User: This site on a Sel1 repeat family protein from Ramlibacter sp. WS9 mixes aromatic and aliphatic side chains with many acidic ones. How can a 63-residue minibinder cover the greasy parts while leaving the polar groups satisfied?

Target: MFTLEGTGEIVTSIEEAAHAAWEQGELVQAFRLYRSDAARGGSSCKLNLGYFYDEGIGTRQNKRLARHWYLRAYRAGDSAAATNIAILYRERGRDRMMFKWFRKSSRMGDGDADVDVAKLYLAGCGTGKSIPMAKLHLHNAIASNHITEAGREEAEELLRRCSGAL

Starting binder: MRKFKSGKEFLEYLSTPEGEKVRERYFTEEERKAYRKFKEEGMSPFPEPMLLNAYKRIRRYER

Computed backbone of the complex, before any changes:
């Protein structure tokens, strides 16, 4: 049992401390705090540890450890982890695996991932080319509550191209 | 958008005219609501882990 009587501060989770350290520019400390809590912590802590390895924040860059922790975050229910895994496969030129993981993110409700999946269908990259499947995902993206403005605009543009409009 | 070392630097950037454009194009509605609350209340931290998640997502569009 821990108290902060006399300080006016409330003891917070290790994940909150790690985020605060990142905010202040204490990158090695942020990394160590995320690492110390990743096994016990929720999907967010696992995702962030993976990202620190991915970008070399507070640690030497390590793409294999990044994927390891992203996989654990994904298994704990984090859709952003699926997108990050897809990007790791994109970086390695593994088109089929990239497509698989963007599709997983899309199924978990990420509208920006719907745009990524549609683009892969249009190009036949990692999957067979399919304008009908691309259109389906573009419509889902445009209707999504979980998409950036940039993603929605791109989805609208791509859909116009698919519909034969000049 | 350049790489940032820390959330403090990212928040400072987000308050610039260039950062406003980034927020308009890349923030979710939830993130825009959180940013408005942060600006209205001044010194409150952005809801954890939302700021870091936003940064990571925006970086992926530039990779």
């Amino acid at each position: 049992m821990f108290t902060l009587e006399g300080t006016g501060e409330i003891v917070t989770s290790i994940e909150e401390a790690a985020h605060a350290a990142w905010e202040q520019g204490e990158l090695v400390q942020a990394f160590r705090l995320y690492r110390s809590d990743a096994a016990r912590g929720g999907s967010s802590c696992k995702l962030n540890l993976g990202y620190f390895y991915d970008e070399g924040i507070g640690t030497r860059q390590n793409k294999r450890l990044a994927r390891h922790w992203y996989l654990r975050a994904y298994r704990a229910g984090d859709s952003a982890a699926a997108t990050n895994i897809a990007i790791l496969y994109r970086e390695r030129g593994r088109d089929r695996m990239m497509f698989k993981w963007f599709r997983k993110s899309s199924r978990m409700g990420d509208g920006d991932a719907d745009v990524d999946v549609a683009k892969l269908y249009l190009a036949g990259c990692g999957t067979g080319k399919s304008i009908p499947m691309a259109k389906l995902h573009l419509h889902n993206a445009i209707a999504s509550n979980h998409i950036t403005e940039a993603g929605r605009e791109e989805a609208e543009e791509l859909l116009r191209r698919c519909s034969g409009a000049l | 958008m350049r790489k940032f070392k820390s959330g403090k630097e990212f928040l400072e950037y987000l308050s610039t005219p260039e950062g406003e454009k980034v927020r308009e194009r890349y923030f979710t509605e939830e993130e825009r609501k959180a940013y408005r609350k942060f600006k209205e209340e001044g010194m409150s931290p952005f809801p954890e882990p939302m700021l870091l998640n936003a940064y990571k997502r925006i970086r992926r569009y530039e990779r």

Expert: Each variant tests a substitution against the template, the best design so far. All structures and outcomes here come from computation rather than measurement.

User: Binder F46, in a loop, grazes target H19 and E23. What's the binding outcome of F46->K?

Expert: A predicted reduction. The variant has no reliable bound arrangement. Such faint contacts hardly explain the loss, though the ring may support the binder's own loop.

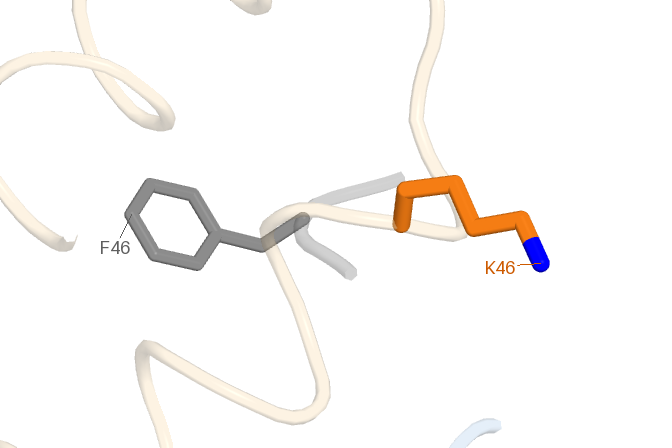
F46->K laid onto the earlier pose, with the old side chain gray and the new one orange; target residues, blue in close-ups, are too distant to appear. These views use one predicted model apiece and draw its polar contacts as dashes; some don't hold up in repeat predictions, and the text doesn't count them.

User: Binder G7, in helix 1, makes a backbone-to-backbone hydrogen bond with target W22. How does G7->M affect recognition?

Expert: Predicted recognition suffers, and the binder's placement becomes uncertain. The backbones probably approach too closely to admit a side chain.

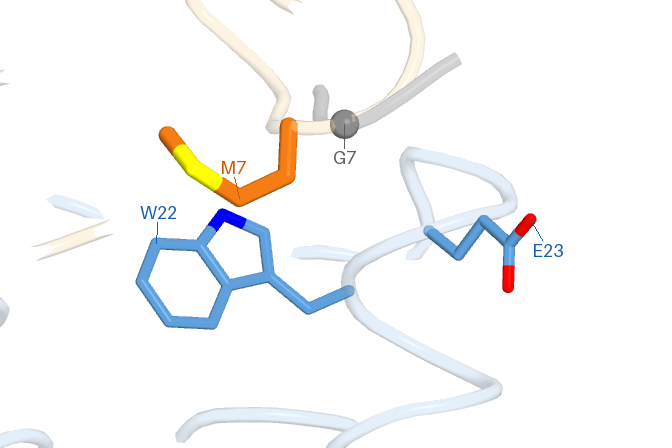
G7->M beside target W22 and E23.

User: Binder K56, in helix 4, hydrogen-bonds to target N48 and rests against Y51. Is K56->H a good or bad idea?

Expert: Neither, really. Modelled binding holds steady, and the template keeps lysine. Histidine lies against target Y51 and E55 without the N48 bond. Binder L52 gains target F52, while binder R60 loses its packing against T83 and salt bridge to D110, so the changes may cancel.

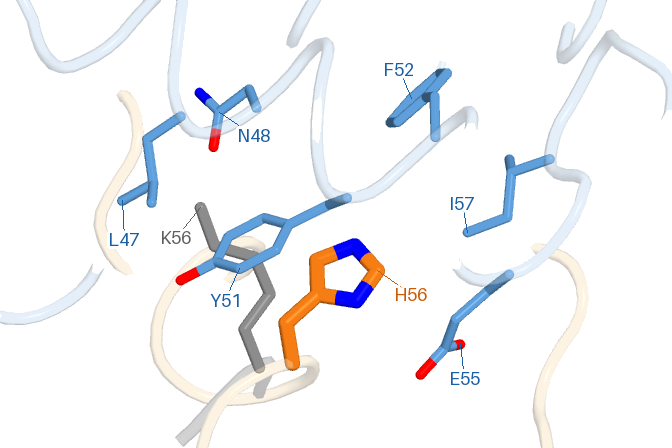
K56->H among target N48, Y51, F52 and E55.

User: Binder L52, also in helix 4, nestles against target W22, Y34 and N48. What is the net effect of L52->Y?

Expert: A net loss in predicted binding. No dependable pose emerges, and the tyrosine ring is plausibly too bulky for this recess.

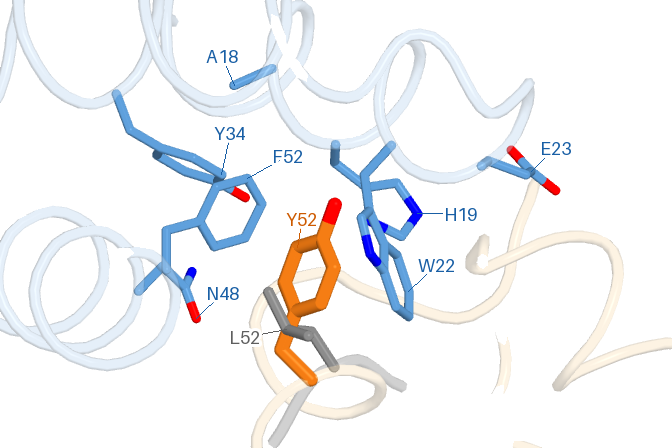
L52->Y with target W22, Y34, N48 and their neighbours.

User: Would L52->V, replacing the same leucine against target W22, Y34 and N48, disrupt binding?

Expert: Yes, binding is predicted to weaken, again without a clear pose. Valine is shorter and less suited to helices. With both larger and smaller residues losing ground, leucine's reach and shape seem to matter.

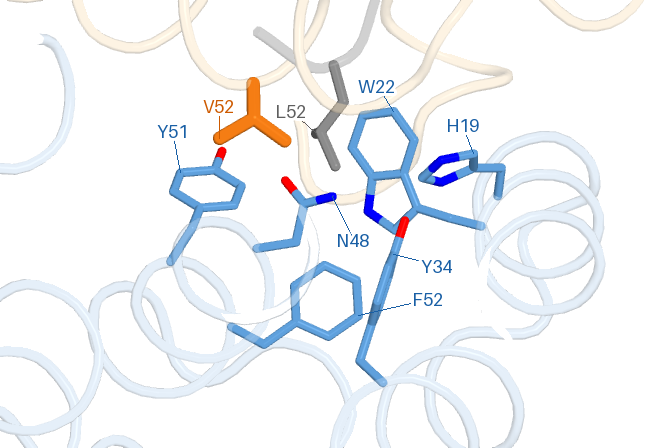
L52->V with target W22, Y34, N48 and F52.

User: Compare G7->D with the template, whose glycine bonds to the backbone of target W22. Which binds more tightly?

Expert: The template, by a wide predicted margin. The variant cannot be placed with confidence. Aspartate may combine the crowding suspected for methionine with repulsion from target E23.

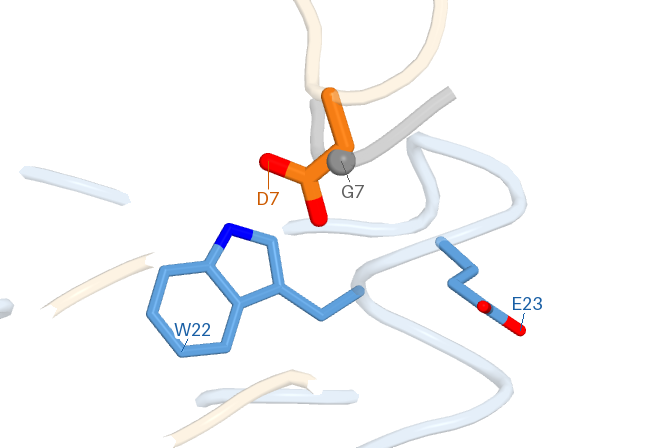
G7->D beside target W22 and E23.

User: Binder E24, in helix 2, only brushes target E149. What's the outcome of E24->K?

Expert: No meaningful shift in computed binding, so glutamate stays. Lysine also just skims E149, and binder R60 loses its salt bridge to target D110. The position is probably too peripheral for charge reversal to count.

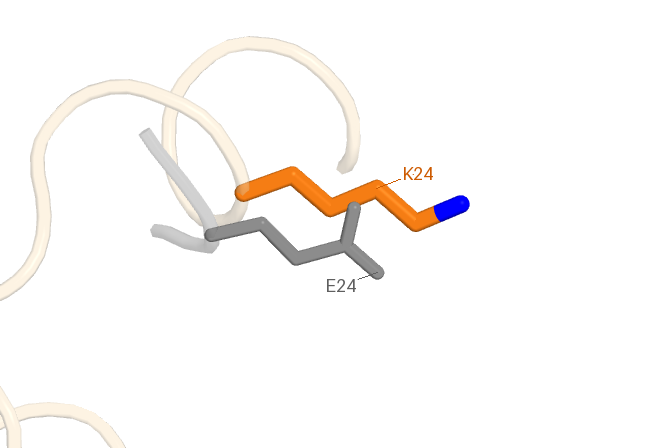
E24->K, with no target residue near enough to draw.

User: Binder T28, in a loop, has no consistent target contact. What does T28->Y do to recognition?

Expert: Predicted recognition improves greatly, and this variant becomes the template. Tyrosine lies against the target loop of H146, I147 and T148. Elsewhere, binder G7 adds a backbone bond to target E23, and the salt bridge from binder R60 to D110 disappears. The broad ring likely covers a surface that threonine cannot reach.

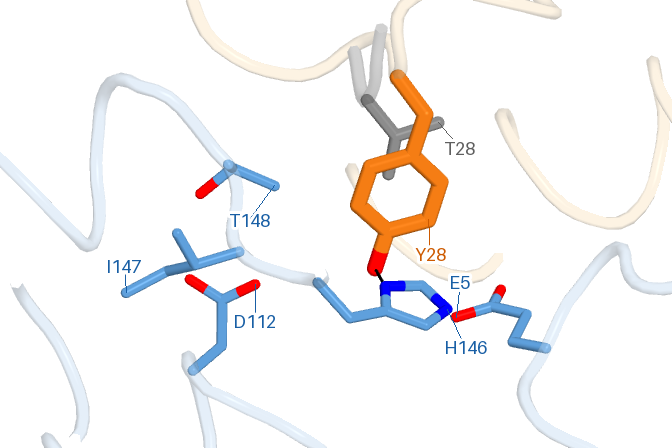
T28->Y with target H146, I147 and T148, plus E5 and D112.

User: Binder G7 now bonds to the backbones of target W22 and E23. G7->L: good or bad idea?

Expert: Bad idea; predicted binding drops sharply. Leucine presses against both residues, but its backbone bonds are gone. Binder K8 gains packing against target E23, yet binder L51 and Y55 leave target W22, and binder K3 loses its bond to target E55. As with methionine and aspartate, a side chain here probably wedges the partners apart.

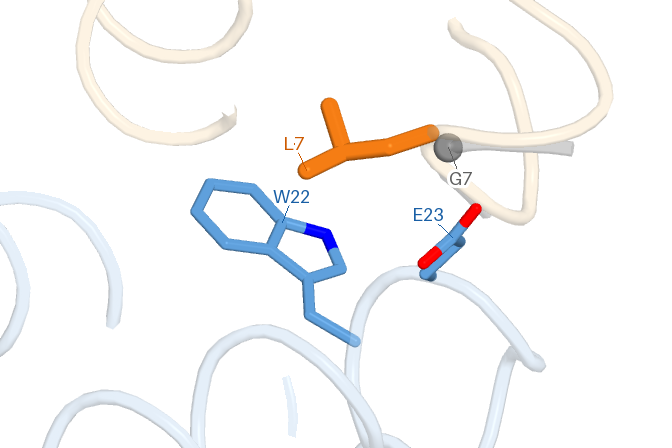
G7->L beside target W22 and E23.

User: Binder Y28 covers target H146, I147 and T148. What is the net effect of Y28->S?

Expert: A net loss in modelled binding, so tyrosine stays. Serine finds no lasting partner, and backbone bonds from binder G7 to target E23 and binder R25 to target E149 vanish, although binder K5 picks up contacts. Neither serine nor threonine engages this target loop, suggesting that a hydroxyl alone is insufficient and the ring does the work.

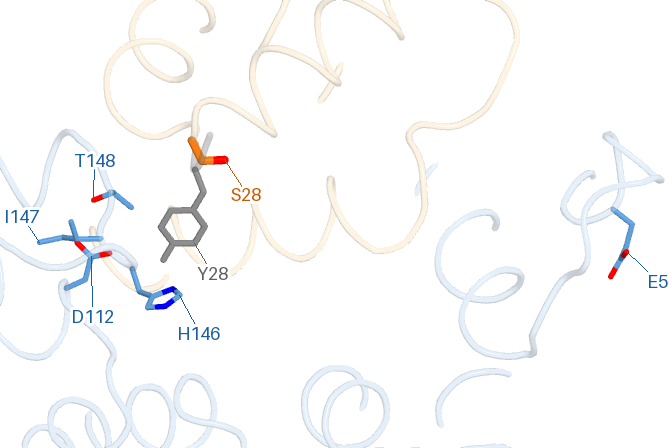
Y28->S with target H146, I147 and T148, plus E5 and D112.

User: Binder Y26, in helix 2, leans on target A150. Would Y26->R disrupt binding?

Expert: Yes, severely, according to the prediction, which leaves the pose unresolved. Alanine's methyl group probably suits an aromatic face better than a flexible, charged side chain, even with acidic residues nearby.

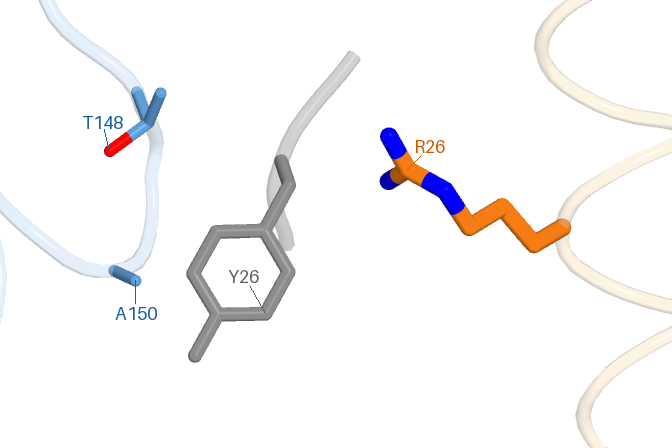
Y26->R laid onto the earlier pose, with target T148 and A150.

User: Binder S44 sits in a loop without a regular target partner. Which binds more tightly, S44->E or the template?

Expert: The variant is predicted to, and it becomes the template, retaining Y28. Glutamate makes no stable target contact either, though binder Y55 now meets target Y51 and binder R63 meets target I87. The contacts offer no direct explanation; an effect on loop shape is possible.

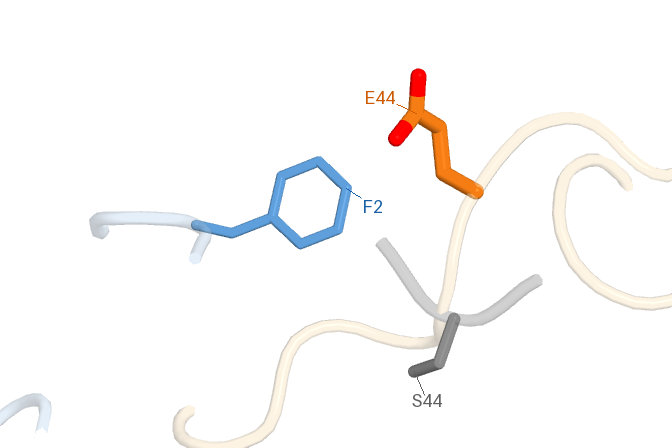
S44->E near target F2, with the old binder laid onto the new pose.

User: The binder's terminal R63 forms salt bridges with target D54, E55 and E91, touches I87, makes a backbone hydrogen bond to R90 and sits near the like-charged K63. What's the outcome of R63->M?

Expert: No meaningful predicted shift, so arginine remains. Methionine holds none of those contacts, and binder Y61 loses its hydrogen bond to target D112. Salt bridges at a chain end may yield little, since water competes for the charges and target K63 adds repulsion.

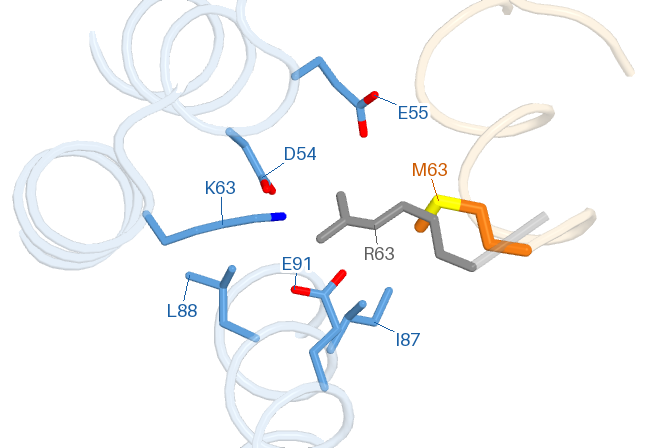
R63->M among target D54, E55, K63, I87 and E91.

User: Binder R25, in helix 2, bonds backbone to backbone with target E149 and A150, rests on A150 and forms a salt bridge with E153. How does R25->T affect recognition?

Expert: Computed recognition looks essentially the same, and the template is unchanged. Threonine gives up the salt bridge but preserves the backbone bonds and A150 packing, while some contacts elsewhere rearrange. The main chain seems to matter more here than the charge.

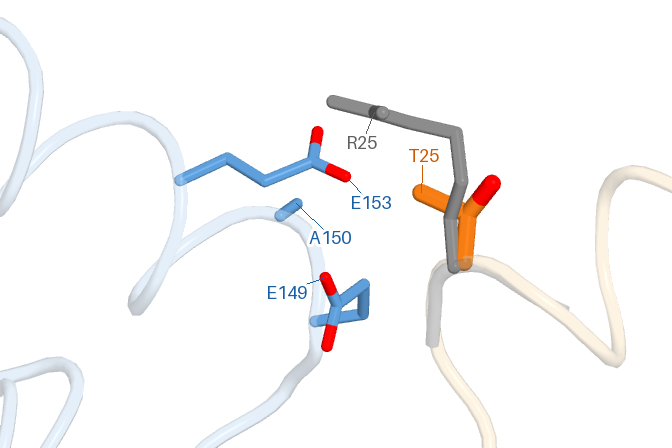
R25->T with target E149, A150 and E153.

User: Binder S6, just before helix 1, lightly contacts target W22, E23, Q24 and G25. Is S6->R a good or bad idea?

Expert: Bad idea; expected binding falls steeply. Arginine lies against target Q24 and G25, but binder K3, Y26 and Y55 lose contacts with target E55, T148 and Y51, respectively. Serine often caps the start of a helix, so a long replacement may unsettle the close approach at neighbouring G7.

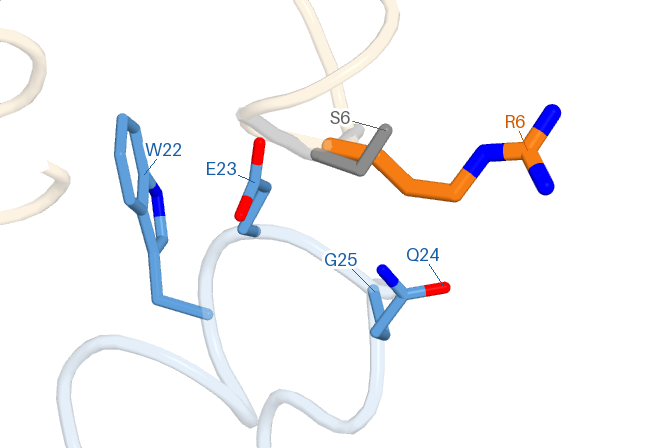
S6->R beside target W22, E23, Q24 and G25.

User: Binder R57, in helix 4, just reaches target T148. What is the net effect of R57->P?

Expert: A large net loss in predicted binding, with no trustworthy pose. Proline lacks the amide hydrogen needed within a helix, so it probably distorts the segment carrying binder L52, K56 and R60.

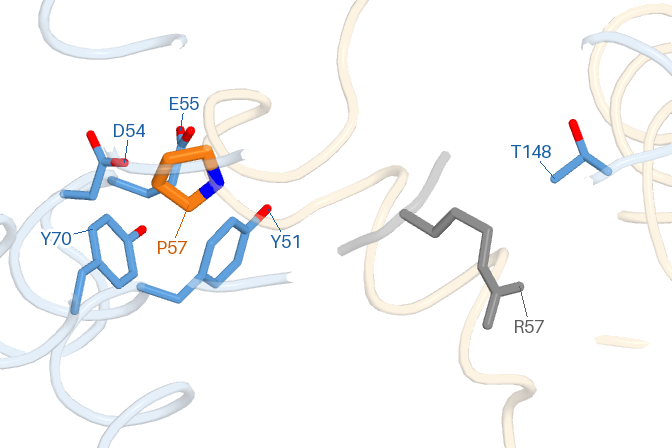
R57->P laid onto the earlier pose, with target Y51, D54, E55, Y70 and T148.

User: Binder E48, early in helix 4, contacts target H19, A20 and E23, whose negative charge it shares. Would E48->P disrupt binding?

Expert: No, it enhances predicted binding and joins the template. Proline rests against target H19 alone, and binder Y55 loses contact with target Y51. Removing the charge near E23 probably helps, and proline is well tolerated in a helix's first turn, where no helical hydrogen bond requires its amide.

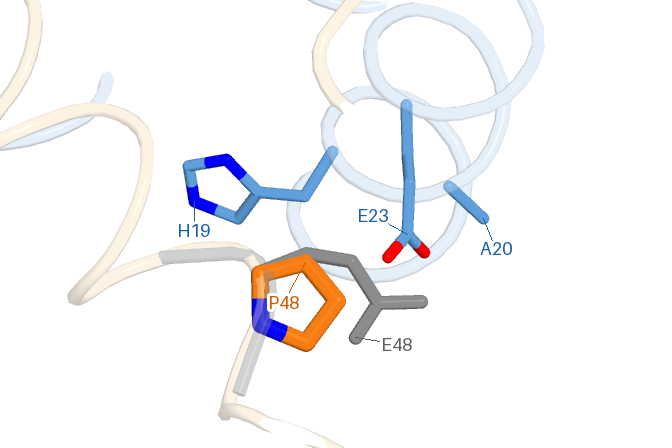
E48->P with target H19, A20 and E23.

User: Which design is best overall?

Expert: The one carrying T28->Y + S44->E + E48->P, predicted to bind far better than the start, with a confidently modelled interface.

Its sequence: MRKFKSGKEFLEYLSTPEGEKVRERYFYEEERKAYRKFKEEGMEPFPPPMLLNAYKRIRRYER

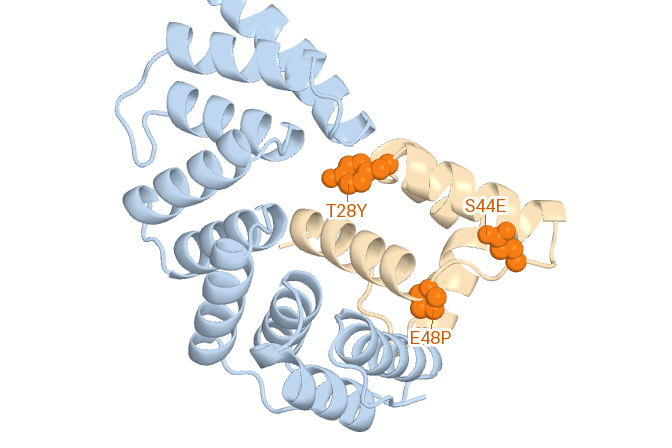
The final complex, with the target pale blue, the binder pale orange and the side chains of Y28, E44 and P48 as orange spheres.

User: What does this target want from a binder?

Expert: The predictions favor close backbone contact supported by well-fitted packing. At target W22 and E23, that means glycine at binder position 7, preceded by a small residue such as serine. Along target H146 to A150, they favor aromatic rings at binder positions 26 and 28, with backbone bonds from position 25, where arginine or threonine serves. In helix 4, they favor leucine at 52 against target W22 and N48, with binder L51 and Y55 also covering W22, K56 meeting Y51, and R60 lying across T83 and I87. Proline at 48 is preferred, as are glutamate at 44 and phenylalanine at 46, though the reasons for those two are unclear.

They disfavor bulk at binder positions 6 and 7, resizing L52, replacing Y26 or F46 with a positive charge, and proline deep within helix 4. Although the site is acidic, the salt bridges from binder R25 and R63 appear dispensable, so shape and backbone fit look like the better guides to predicted binding.